Target, methionine--tRNA ligase subunit beta from Helicobacter felis (possibly one domain of it): IPESAQKLATLLGVELSATGFSAICQQKPLSLVLEKTPPLYPRQEPPKTPAPAPASSMPTICIKDFQKLDLRVGRVLQAERLQGSDKLLLLKVDFGDRTRTILSGIAKYYQPQDLEGKQVCAVLNLEPRKMLGVVSEGMILSAQDQESLHLIAPCGAVKEGSSIS
Starting binder, a 64-residue minibinder: GRRSFREIYEELYRNYKEMSPEEIIEFFRRNGVSFSDFVDEAFDENYDSELMEALYEVYKLLRQ

Co-folded model of the target and the binder:
């Protein structure tokens, strides 16, 4: 049973149901770690051991990169399982001015009835992708640690379609 | 050891247009991967929608 993609999603702490999210965030790193300048003179030898990895594996981004994401609050109107998948739920999500169909790999953690009526956070401007005859029009945000996954929602109810920043 | 999902996916992606439904079914059996496991694993990666739709048509035929 292949586990590689789930392990990666777990390590990132984000549901990667609409692949490419990490690539969007990495379009233009704003900070370059200033490279260690080699000595101007051959008075020091570089260490033979590998240099330690940077503390963060992710480059920084600018606010303009973050602002490329269309992040909104929606309300789940309907959730159901899909034949042909053990992990996907099909969600119909109301974003106020429109309803979107979104596939999410959360069936291990949520039953469909647990989601209906709940507010969720989603990114809406990923390229649509088709799976099992369904075009997925966004990605639901979640937080995941080793043993659990929880969908991201506003702390208090807001109007459907509210922007997230 | 075992073939990674990426290796299995890439072989199918390269060949599926030349495969009959029976050959696709046998491919899954040979690699020890169910259709649902393949879908679930592919969803977490950068998958080709045309491949997945072709596989879905085979899956639907099996359920008739």
């Amino acid at each position: 049973i292949p586990e590689s993609a789930q392990k990666l999603a777990t390590l990132l702490g984000v549901e990667l149901s609409a692949t490419g999210f990490s690539a969007i965030c990495q379009q233009k790193p704003l900070s370059l770690v200033l490279e260690k300048t080699p000595p101007l003179y051959p008075r020091q030898e570089p260490p033979k051991t590998p240099a330690p990895a940077p503390a963060s594996s992710m480059p920084t981004i600018c606010i303009k990169d973050f602002q490329k994401l269309d992040l909104r609050v929606g309300r789940v109107l309907q959730a159901e399982r899909l034949q042909g998948s053990d992990k996907l739920l099909l969600l119909k999500v109301d974003f106020g001015d429109r309803t979107r169909t979104i596939l999410s790999g959360i069936a291990k953690y949520y039953q469909p009835q647990d989601l209906e009526g709940k507010q969720v956070c989603a990114v809406l401007n990923l390229e649509p992708r088709k799976m099992l005859g369904v075009v997925s029009e966004g990605m639901i945000l979640s937080a995941q640690d080793q043993e659990s996954l929880h969908l991201i929602a506003p702390c208090g109810a807001v109007k459907e379609g509210s922007s997230i920043s | 050891g075992r073939r990674s999902f990426r290796e299995i996916y890439e072989e199918l992606y390269r060949n599926y247009k030349e495969m009959s439904p029976e050959e696709i079914i046998e491919f899954f059996r040979r690699n020890g991967v169910s259709f649902s496991d393949f879908v679930d694993e592919a969803f977490d990666e950068n998958y080709d929608s045309e491949l997945m739709e072709a596989l879905y048509e085979v899956y639907k035929l099996l359920r008739q």
The complexes described here are computer models, and the effects on binding were predicted from those models, not measured.

The first design combined three changes to the starting binder, which served as the first reference: R2K, A42R and E53G. Predicted binding was far weaker, so the reference stayed as it was. In the reference, Glu53 on helix 4 packed on the target's Lys130, formed a salt bridge with it, and used its side chain to hydrogen-bond the backbone of Gly133. Gly53 made none of these contacts, probably because glycine has no side chain to make them with. Residue 2 had no steady contact before or after, and Arg42 lost the slight touch Ala42 had on Met131. The binder also shifted, loosening Val39 and Tyr47, so the drop can't be pinned on position 53 alone.

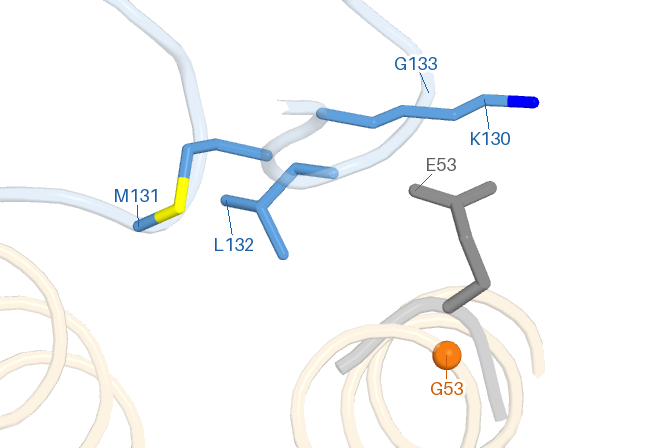
Close-up of E53G, with the old side chain in gray, the new one in orange and the target's Lys130, Met131, Leu132 and Gly133 in blue. These views use one predicted model apiece and draw its polar contacts as dashes; a bond that most other predictions lack is treated as absent in the text.

The next design carried E41R and F43Y. Predicted binding was far weaker, and neither change was kept. Phe43, on helix 3, packed on the target's Leu88, Leu103 and Met131, while its backbone hydrogen-bonded Arg129. Tyr43 kept all of that, added packing on Arg129, and placed a side-chain hydrogen bond on the backbone of Leu103. Residue 41 had no steady contact in either form. The contacts at the changed positions therefore don't explain the result. The pose did move, costing Val39 its packing on Met131 and Glu45 its backbone hydrogen bond to Arg129.

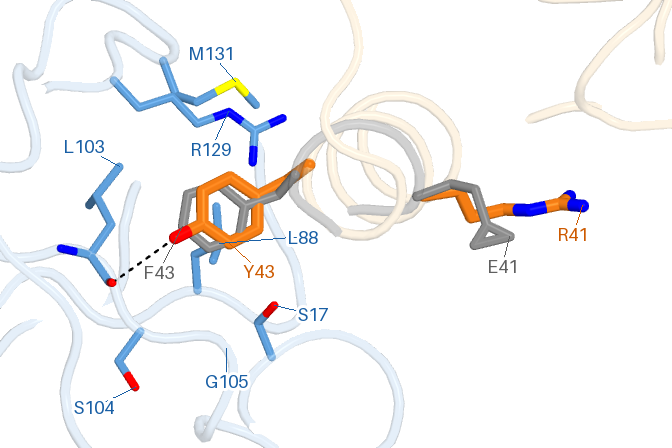
Close-up of F43Y and E41R, with the target's Ser17, Leu88, Leu103, Ser104, Gly105, Arg129 and Met131.

D40Q and F43L were then tried together on helix 3. Predicted binding was far weaker, and the reference was unchanged. Asp40 had a dense set of contacts: a hydrogen bond to Ser85, side-chain hydrogen bonds to the backbone of Asp86 and Lys87, and packing on Ser85 and Lys87, all despite sitting near the like-charged Asp86. Phe43 filled the greasy patch formed by Leu88, Leu103 and Met131. With both replaced, the model offered no placement worth trusting, so there are no new contacts to compare. Glutamine lacks aspartate's charge and leucine lacks phenylalanine's ring; either loss may have mattered.

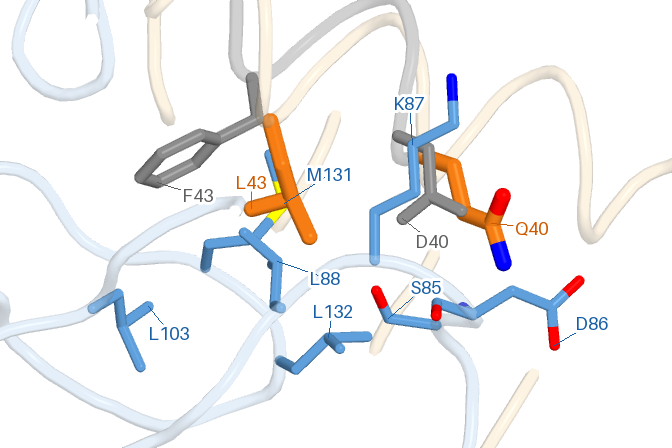
Close-up of F43L and D40Q, with the variant laid onto the earlier pose, near the target's Ser85, Asp86, Lys87, Leu88, Leu103, Met131 and Leu132.

Another design paired S36N on helix 3 with R63Q on helix 4. Predicted binding was stronger, and this design became the reference, carrying Asn36 and Gln63 forward. Ser36 had packed on the target's Ser85 and hydrogen-bonded Asp86. Asn36 kept both contacts and also packed on Gly84 and Asp86, plausibly because its side chain is larger yet still polar. At position 63, arginine and glutamine each hydrogen-bonded Gln83, so that contact was simply preserved. The contact gains were at 36, but the two changes were not tested apart.

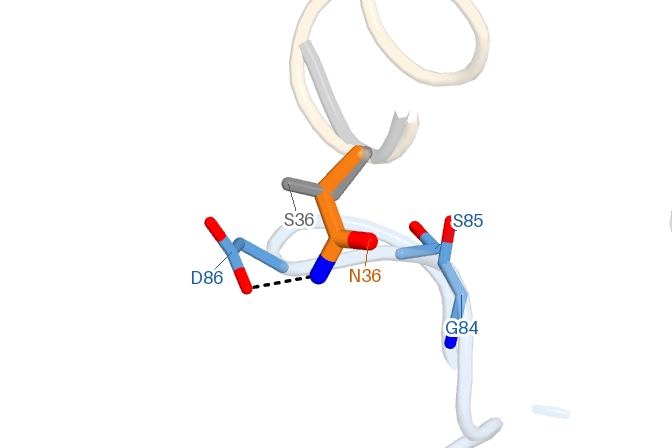
Close-up of S36N, with the target's Gly84, Ser85 and Asp86.

Y47W, M52R and E53D came next, clustered on the loop before helix 4 and on that helix. Predicted binding was far weaker, and the reference stood. Tyr47 had packed on the target's Arg129, Lys130 and Met131 and hydrogen-bonded the backbone of Lys130 through its side chain; Trp47 had no steady contact. Arg52 still packed on Met131 and gained a hydrogen bond to the backbone of Lys130, but it also brought positive charge toward a site already rich in it. Asp53 kept only a light touch on Lys130. The pose shifted as well, so the three effects can't be separated.

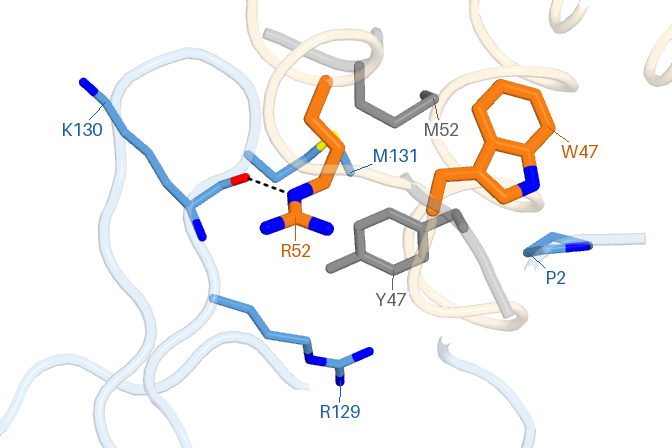
Close-up of Y47W and M52R, with the old binder laid onto the new pose, near the target's Pro2, Arg129, Lys130 and Met131.

D40E and F43Y followed, both on helix 3. Predicted binding was far weaker, and the reference remained. Asp40 had been bound to the target's Ser85 and to the backbone of Asp86 and Lys87, and Phe43 to the hydrophobic group of Leu88, Leu103 and Met131. Glutamate keeps the negative charge and tyrosine keeps the ring, yet the model no longer placed the binder reliably. Glutamate's extra length may have fitted poorly, though with no dependable pose that remains a guess, and the pair can't be split.

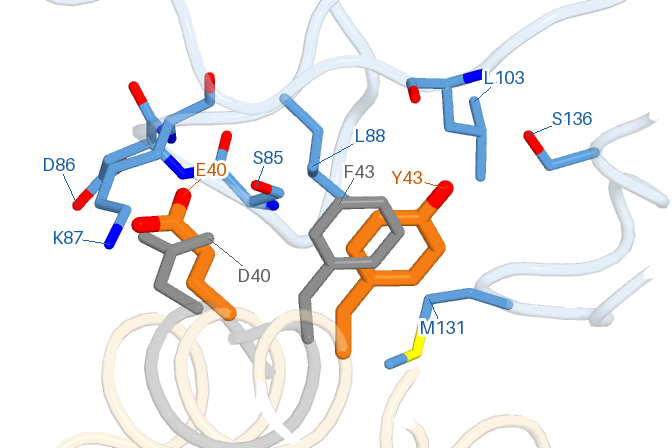
Close-up of F43Y and D40E, with the variant laid onto the earlier pose, near the target's Ser85, Asp86, Lys87, Leu88, Leu103, Met131 and Ser136.

One design made three conservative-looking changes: D37E, V39A and Y47F. Predicted binding was weaker, though not drastically, and the reference held. Val39, on helix 3, had packed on the target's Met131 and Leu132, whereas Ala39 only grazed them and Gly84, as expected of a smaller side chain. Phe47 lost the packing around Arg129, Lys130 and Met131 along with the side-chain hydrogen bond to Lys130's backbone, and kept only a hydrogen bond from its own backbone to Arg129. Glu37 no longer sat near the like-charged Asp86. The binder shifted, and Asn46 picked up new contacts with Arg129, which did not make up the difference.

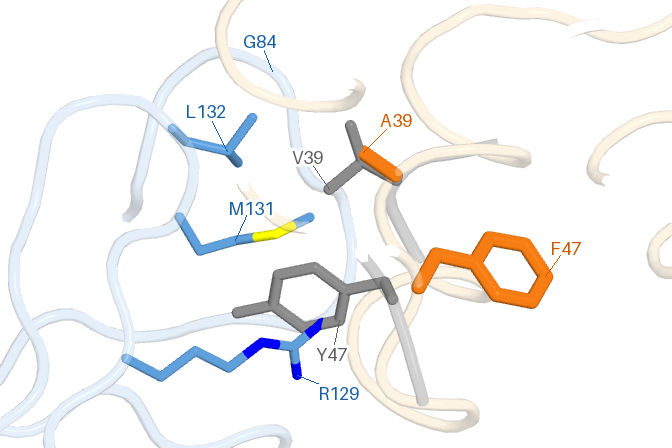
Close-up of Y47F and V39A, with the old binder laid onto the new pose, near the target's Gly84, Arg129, Met131 and Leu132.

D40H, Y47L and Y59S were combined in the next design. Predicted binding was far weaker, and none of the three was adopted. They touched separate parts of the interface: Asp40 at the target's Ser85 to Lys87, Tyr47 at Arg129 to Met131, and Tyr59, on helix 4, which packed on Gln83 and Gly84 and hydrogen-bonded the backbone of Gly84. No trustworthy pose came back. Histidine gives up aspartate's negative charge, and leucine and serine both give up an aromatic ring, so several losses may have added up.

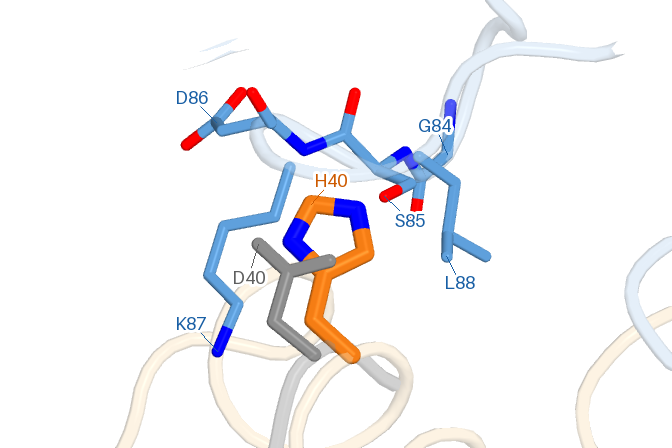
Close-up of D40H, with the variant laid onto the earlier pose, near the target's Gly84, Ser85, Asp86, Lys87 and Leu88.

N36L was then paired with Y56M. Predicted binding was far weaker, and Asn36 and Tyr56 stayed in the reference. Leu36 packed only on the target's Gly84, losing Ser85, Asp86 and the hydrogen bond to Asp86, probably because leucine's side chain has no polar group to offer. On helix 4, Met56 still packed on Leu132 but no longer on Gly133. The pose moved, and Phe35, Asp40 and Tyr59 each lost a contact, so the blame is shared.

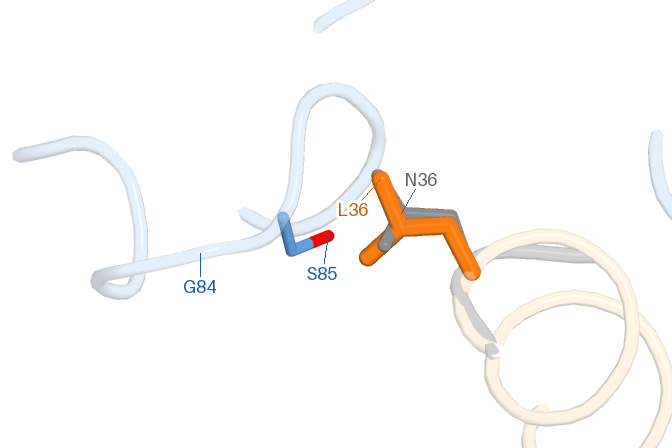
Close-up of N36L, with the old binder laid onto the new pose, near the target's Gly84 and Ser85.

Y56M appeared again, this time with F43V. Predicted binding was far weaker, and the reference did not change. Val43 reached only the target's Leu88; the packing on Leu103 and Met131 and the backbone hydrogen bond to Arg129 were gone. Valine is smaller than phenylalanine, which likely left the hydrophobic patch underfilled. Met56 here kept its packing on both Leu132 and Gly133, which makes position 43 the more visible loss, though a shift in pose also cost contacts at Asn36 and Tyr59.

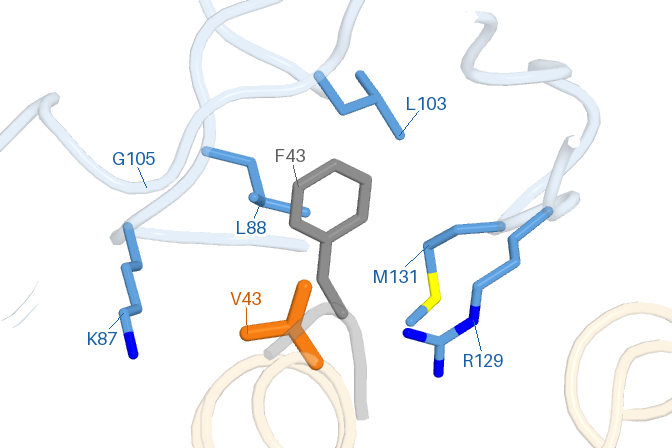
Close-up of F43V, with the target's Lys87, Leu88, Leu103, Gly105, Arg129 and Met131.

The following design held F43M, D44S and Y47F. Predicted binding was far weaker, and the reference stayed put. Met43 still packed on the target's Leu88 and Met131 but lost Leu103 and the backbone hydrogen bond to Arg129. Asp44, on helix 3, had formed a salt bridge with Lys87; Ser44, being uncharged, could not, and made no steady contact. Phe47 packed on Arg129 and Met131 without Lys130 or the hydrogen bond to its backbone. All three positions lost something, and the binder shifted too.

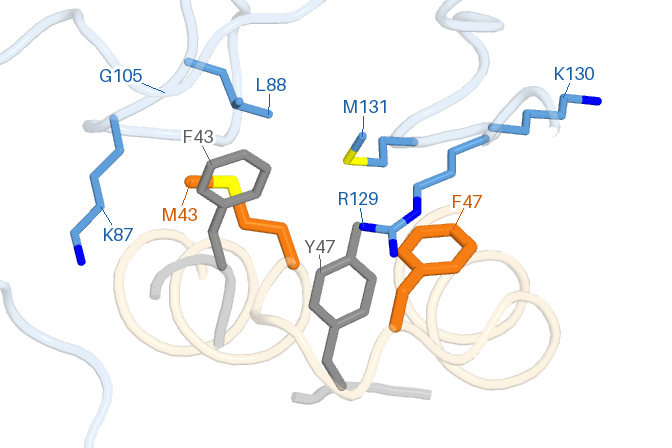
Close-up of F43M and Y47F, with the old binder laid onto the new pose, near the target's Lys87, Leu88, Gly105, Arg129, Lys130 and Met131.

F35G, F43D and E53T were tried as a set. Predicted binding was far weaker, and the reference was retained. Phe35, on helix 3, had packed on the target's Gly84 and Leu132, Phe43 on Leu88, Leu103 and Met131, and Glu53 on Lys130 with a side-chain hydrogen bond to the backbone of Gly133. The model could not settle on a pose for the variant. Removing two aromatic rings, one of them in favor of a charged group facing hydrophobic residues, is a likely contributor.

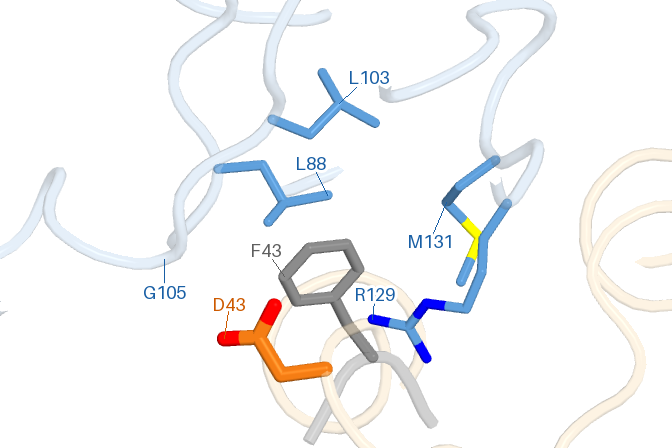
Close-up of F43D, with the variant laid onto the earlier pose, near the target's Leu88, Leu103, Gly105, Arg129 and Met131.

F35L, D40T and F43N also came as a set, all on helix 3. Predicted binding was far weaker, leaving the reference in place. Again the pose was too uncertain to read contacts from. What stood to be lost was Phe35's packing on the target's Gly84 and Leu132, Asp40's hydrogen bonds around Ser85 to Lys87, and Phe43's hydrophobic contacts. Asn43 puts a polar group where the target offers mostly greasy surface, which may have hurt, but the set doesn't show which change mattered most.

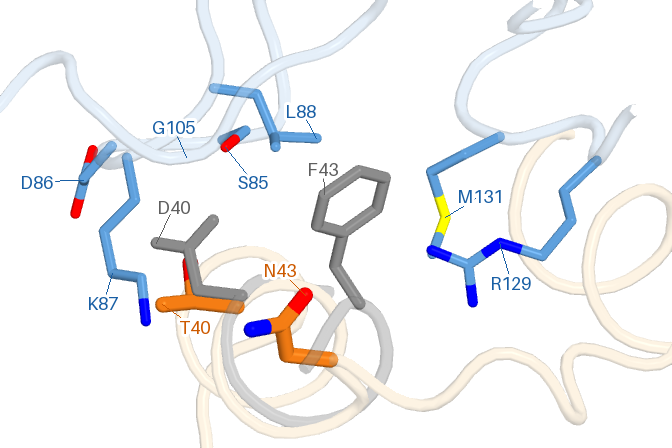
Close-up of F43N and D40T, with the variant laid onto the earlier pose, near the target's Ser85, Asp86, Lys87, Leu88, Gly105, Arg129 and Met131.

E45L, E53D and Y59N were introduced together. Predicted binding was stronger, and the reference now took on Leu45, Asp53 and Asn59. Leu45, in the loop, kept the hydrogen bond from its backbone to the target's Arg129, which doesn't depend on the side chain. Asp53 kept the packing on Lys130 and the hydrogen bond to Gly133's backbone, plausibly because it shares glutamate's acidic group. Asn59 gave up Tyr59's packing on Gln83 and Gly84, exchanging a hydrogen bond to Gly84's backbone for one to Gln83's. Ser49 and Met52 held their contacts, with a new backbone-to-backbone hydrogen bond from Met52 to Leu132. Which change helped is unresolved.

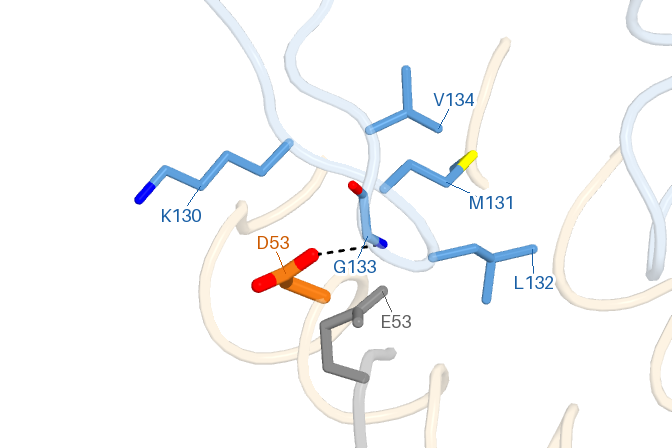
Close-up of E53D, with the target's Lys130, Met131, Leu132, Gly133 and Val134.

V39R and D40L sat side by side on helix 3. Predicted binding was far weaker, and the reference was kept. Val39 had packed on the target's Met131 and Leu132, and Asp40 had hydrogen-bonded Ser85 and the backbone of Asp86 and Lys87. The variant had no dependable pose. The swap put a charged side chain where a hydrophobic one had been and a hydrophobic one where a charged one had been, a mismatch at both positions that probably contributed.

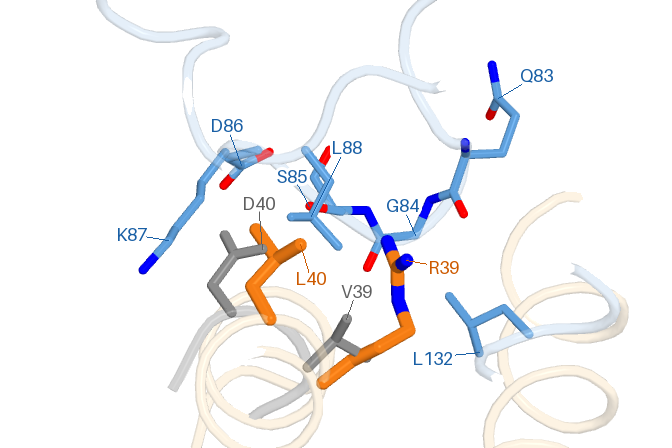
Close-up of D40L and V39R, with the variant laid onto the earlier pose, near the target's Gln83, Gly84, Ser85, Asp86, Lys87, Leu88 and Leu132.

N36L returned, now with D53Y. Predicted binding was far weaker, and the reference kept Asn36 and Asp53. Asn36 had packed on the target's Gly84, Ser85 and Asp86 and hydrogen-bonded Asp86; Asp53 had packed on Lys130 and hydrogen-bonded Gly133's backbone. No pose could be relied on for the variant. Leucine can't replace the hydrogen bond at 36, and tyrosine is bulkier than aspartate and lacks its charge, so either change could have contributed.

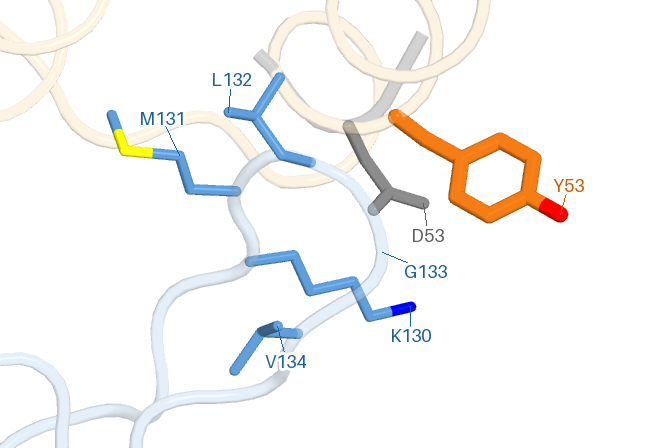
Close-up of D53Y, with the variant laid onto the earlier pose, near the target's Lys130, Met131, Leu132, Gly133 and Val134.

D44I and S49T made up another design. Predicted binding was far weaker, and the reference was not replaced. Asp44 had held a salt bridge with the target's Lys87, which uncharged isoleucine can't form. Ser49, at helix 4, had packed on Lys130 and hydrogen-bonded its backbone. Threonine keeps the hydroxyl and adds a little bulk, so its part in the outcome is less clear. The model gave no firm placement in which to check either one.

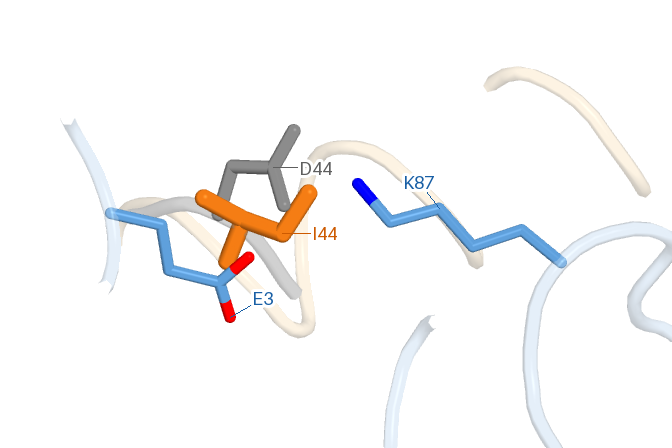
Close-up of D44I, with the variant laid onto the earlier pose, near the target's Glu3 and Lys87.

The best design overall was the one that added E45L, E53D and Y59N to S36N and R63Q; its predicted binding was stronger than the starting binder's: GRRSFREIYEELYRNYKEMSPEEIIEFFRRNGVSFNDFVDEAFDLNYDSELMDALYEVNKLLQQ

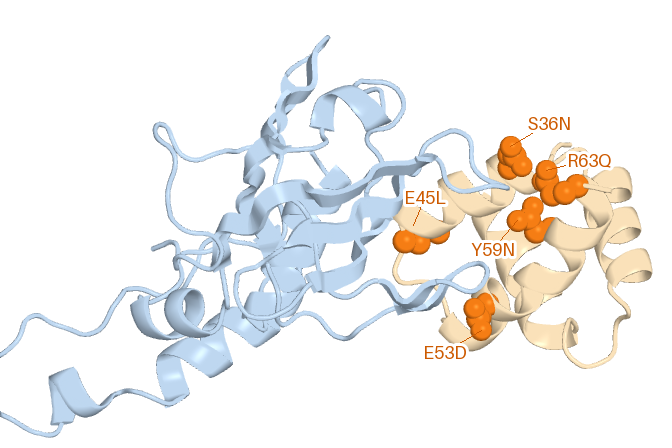
The whole final complex, with the target in pale blue, the binder in pale orange, and the side chains that differ from the start as orange spheres.

The predictions favor a binder that fills the target's hydrophobic patch and satisfies the polar groups around it. Phe43 is the clearest anchor, facing Leu88, Leu103 and Met131: tyrosine, leucine, valine, methionine, aspartate and asparagine all came with far weaker predicted binding, though always beside other changes. Phe35 and Val39 support it with hydrophobic packing, and are best left alone.

Asp40 suits the Ser85 to Lys87 loop; five replacements, even glutamate, accompanied large losses, again never alone. Asp44 is worth keeping for its salt bridge with Lys87, and position 36 favors a polar side chain such as asparagine over leucine. At 47, tyrosine both packs and hydrogen-bonds, and no substitute matched it. Position 53 wants an acidic side chain near Lys130: aspartate was part of one stronger design and one far weaker one, so its neighbors matter. Ser49 and Tyr56 are also safer kept, on thinner evidence.

Positions 45, 59 and 63 look more tolerant, with leucine, asparagine and glutamine accepted there, although Y59S was part of a far weaker design. The main things to avoid are polar or undersized residues at 43, lost acidic groups near Lys87 and Lys130, and several changes at once among the anchoring positions, which also makes the result hard to interpret.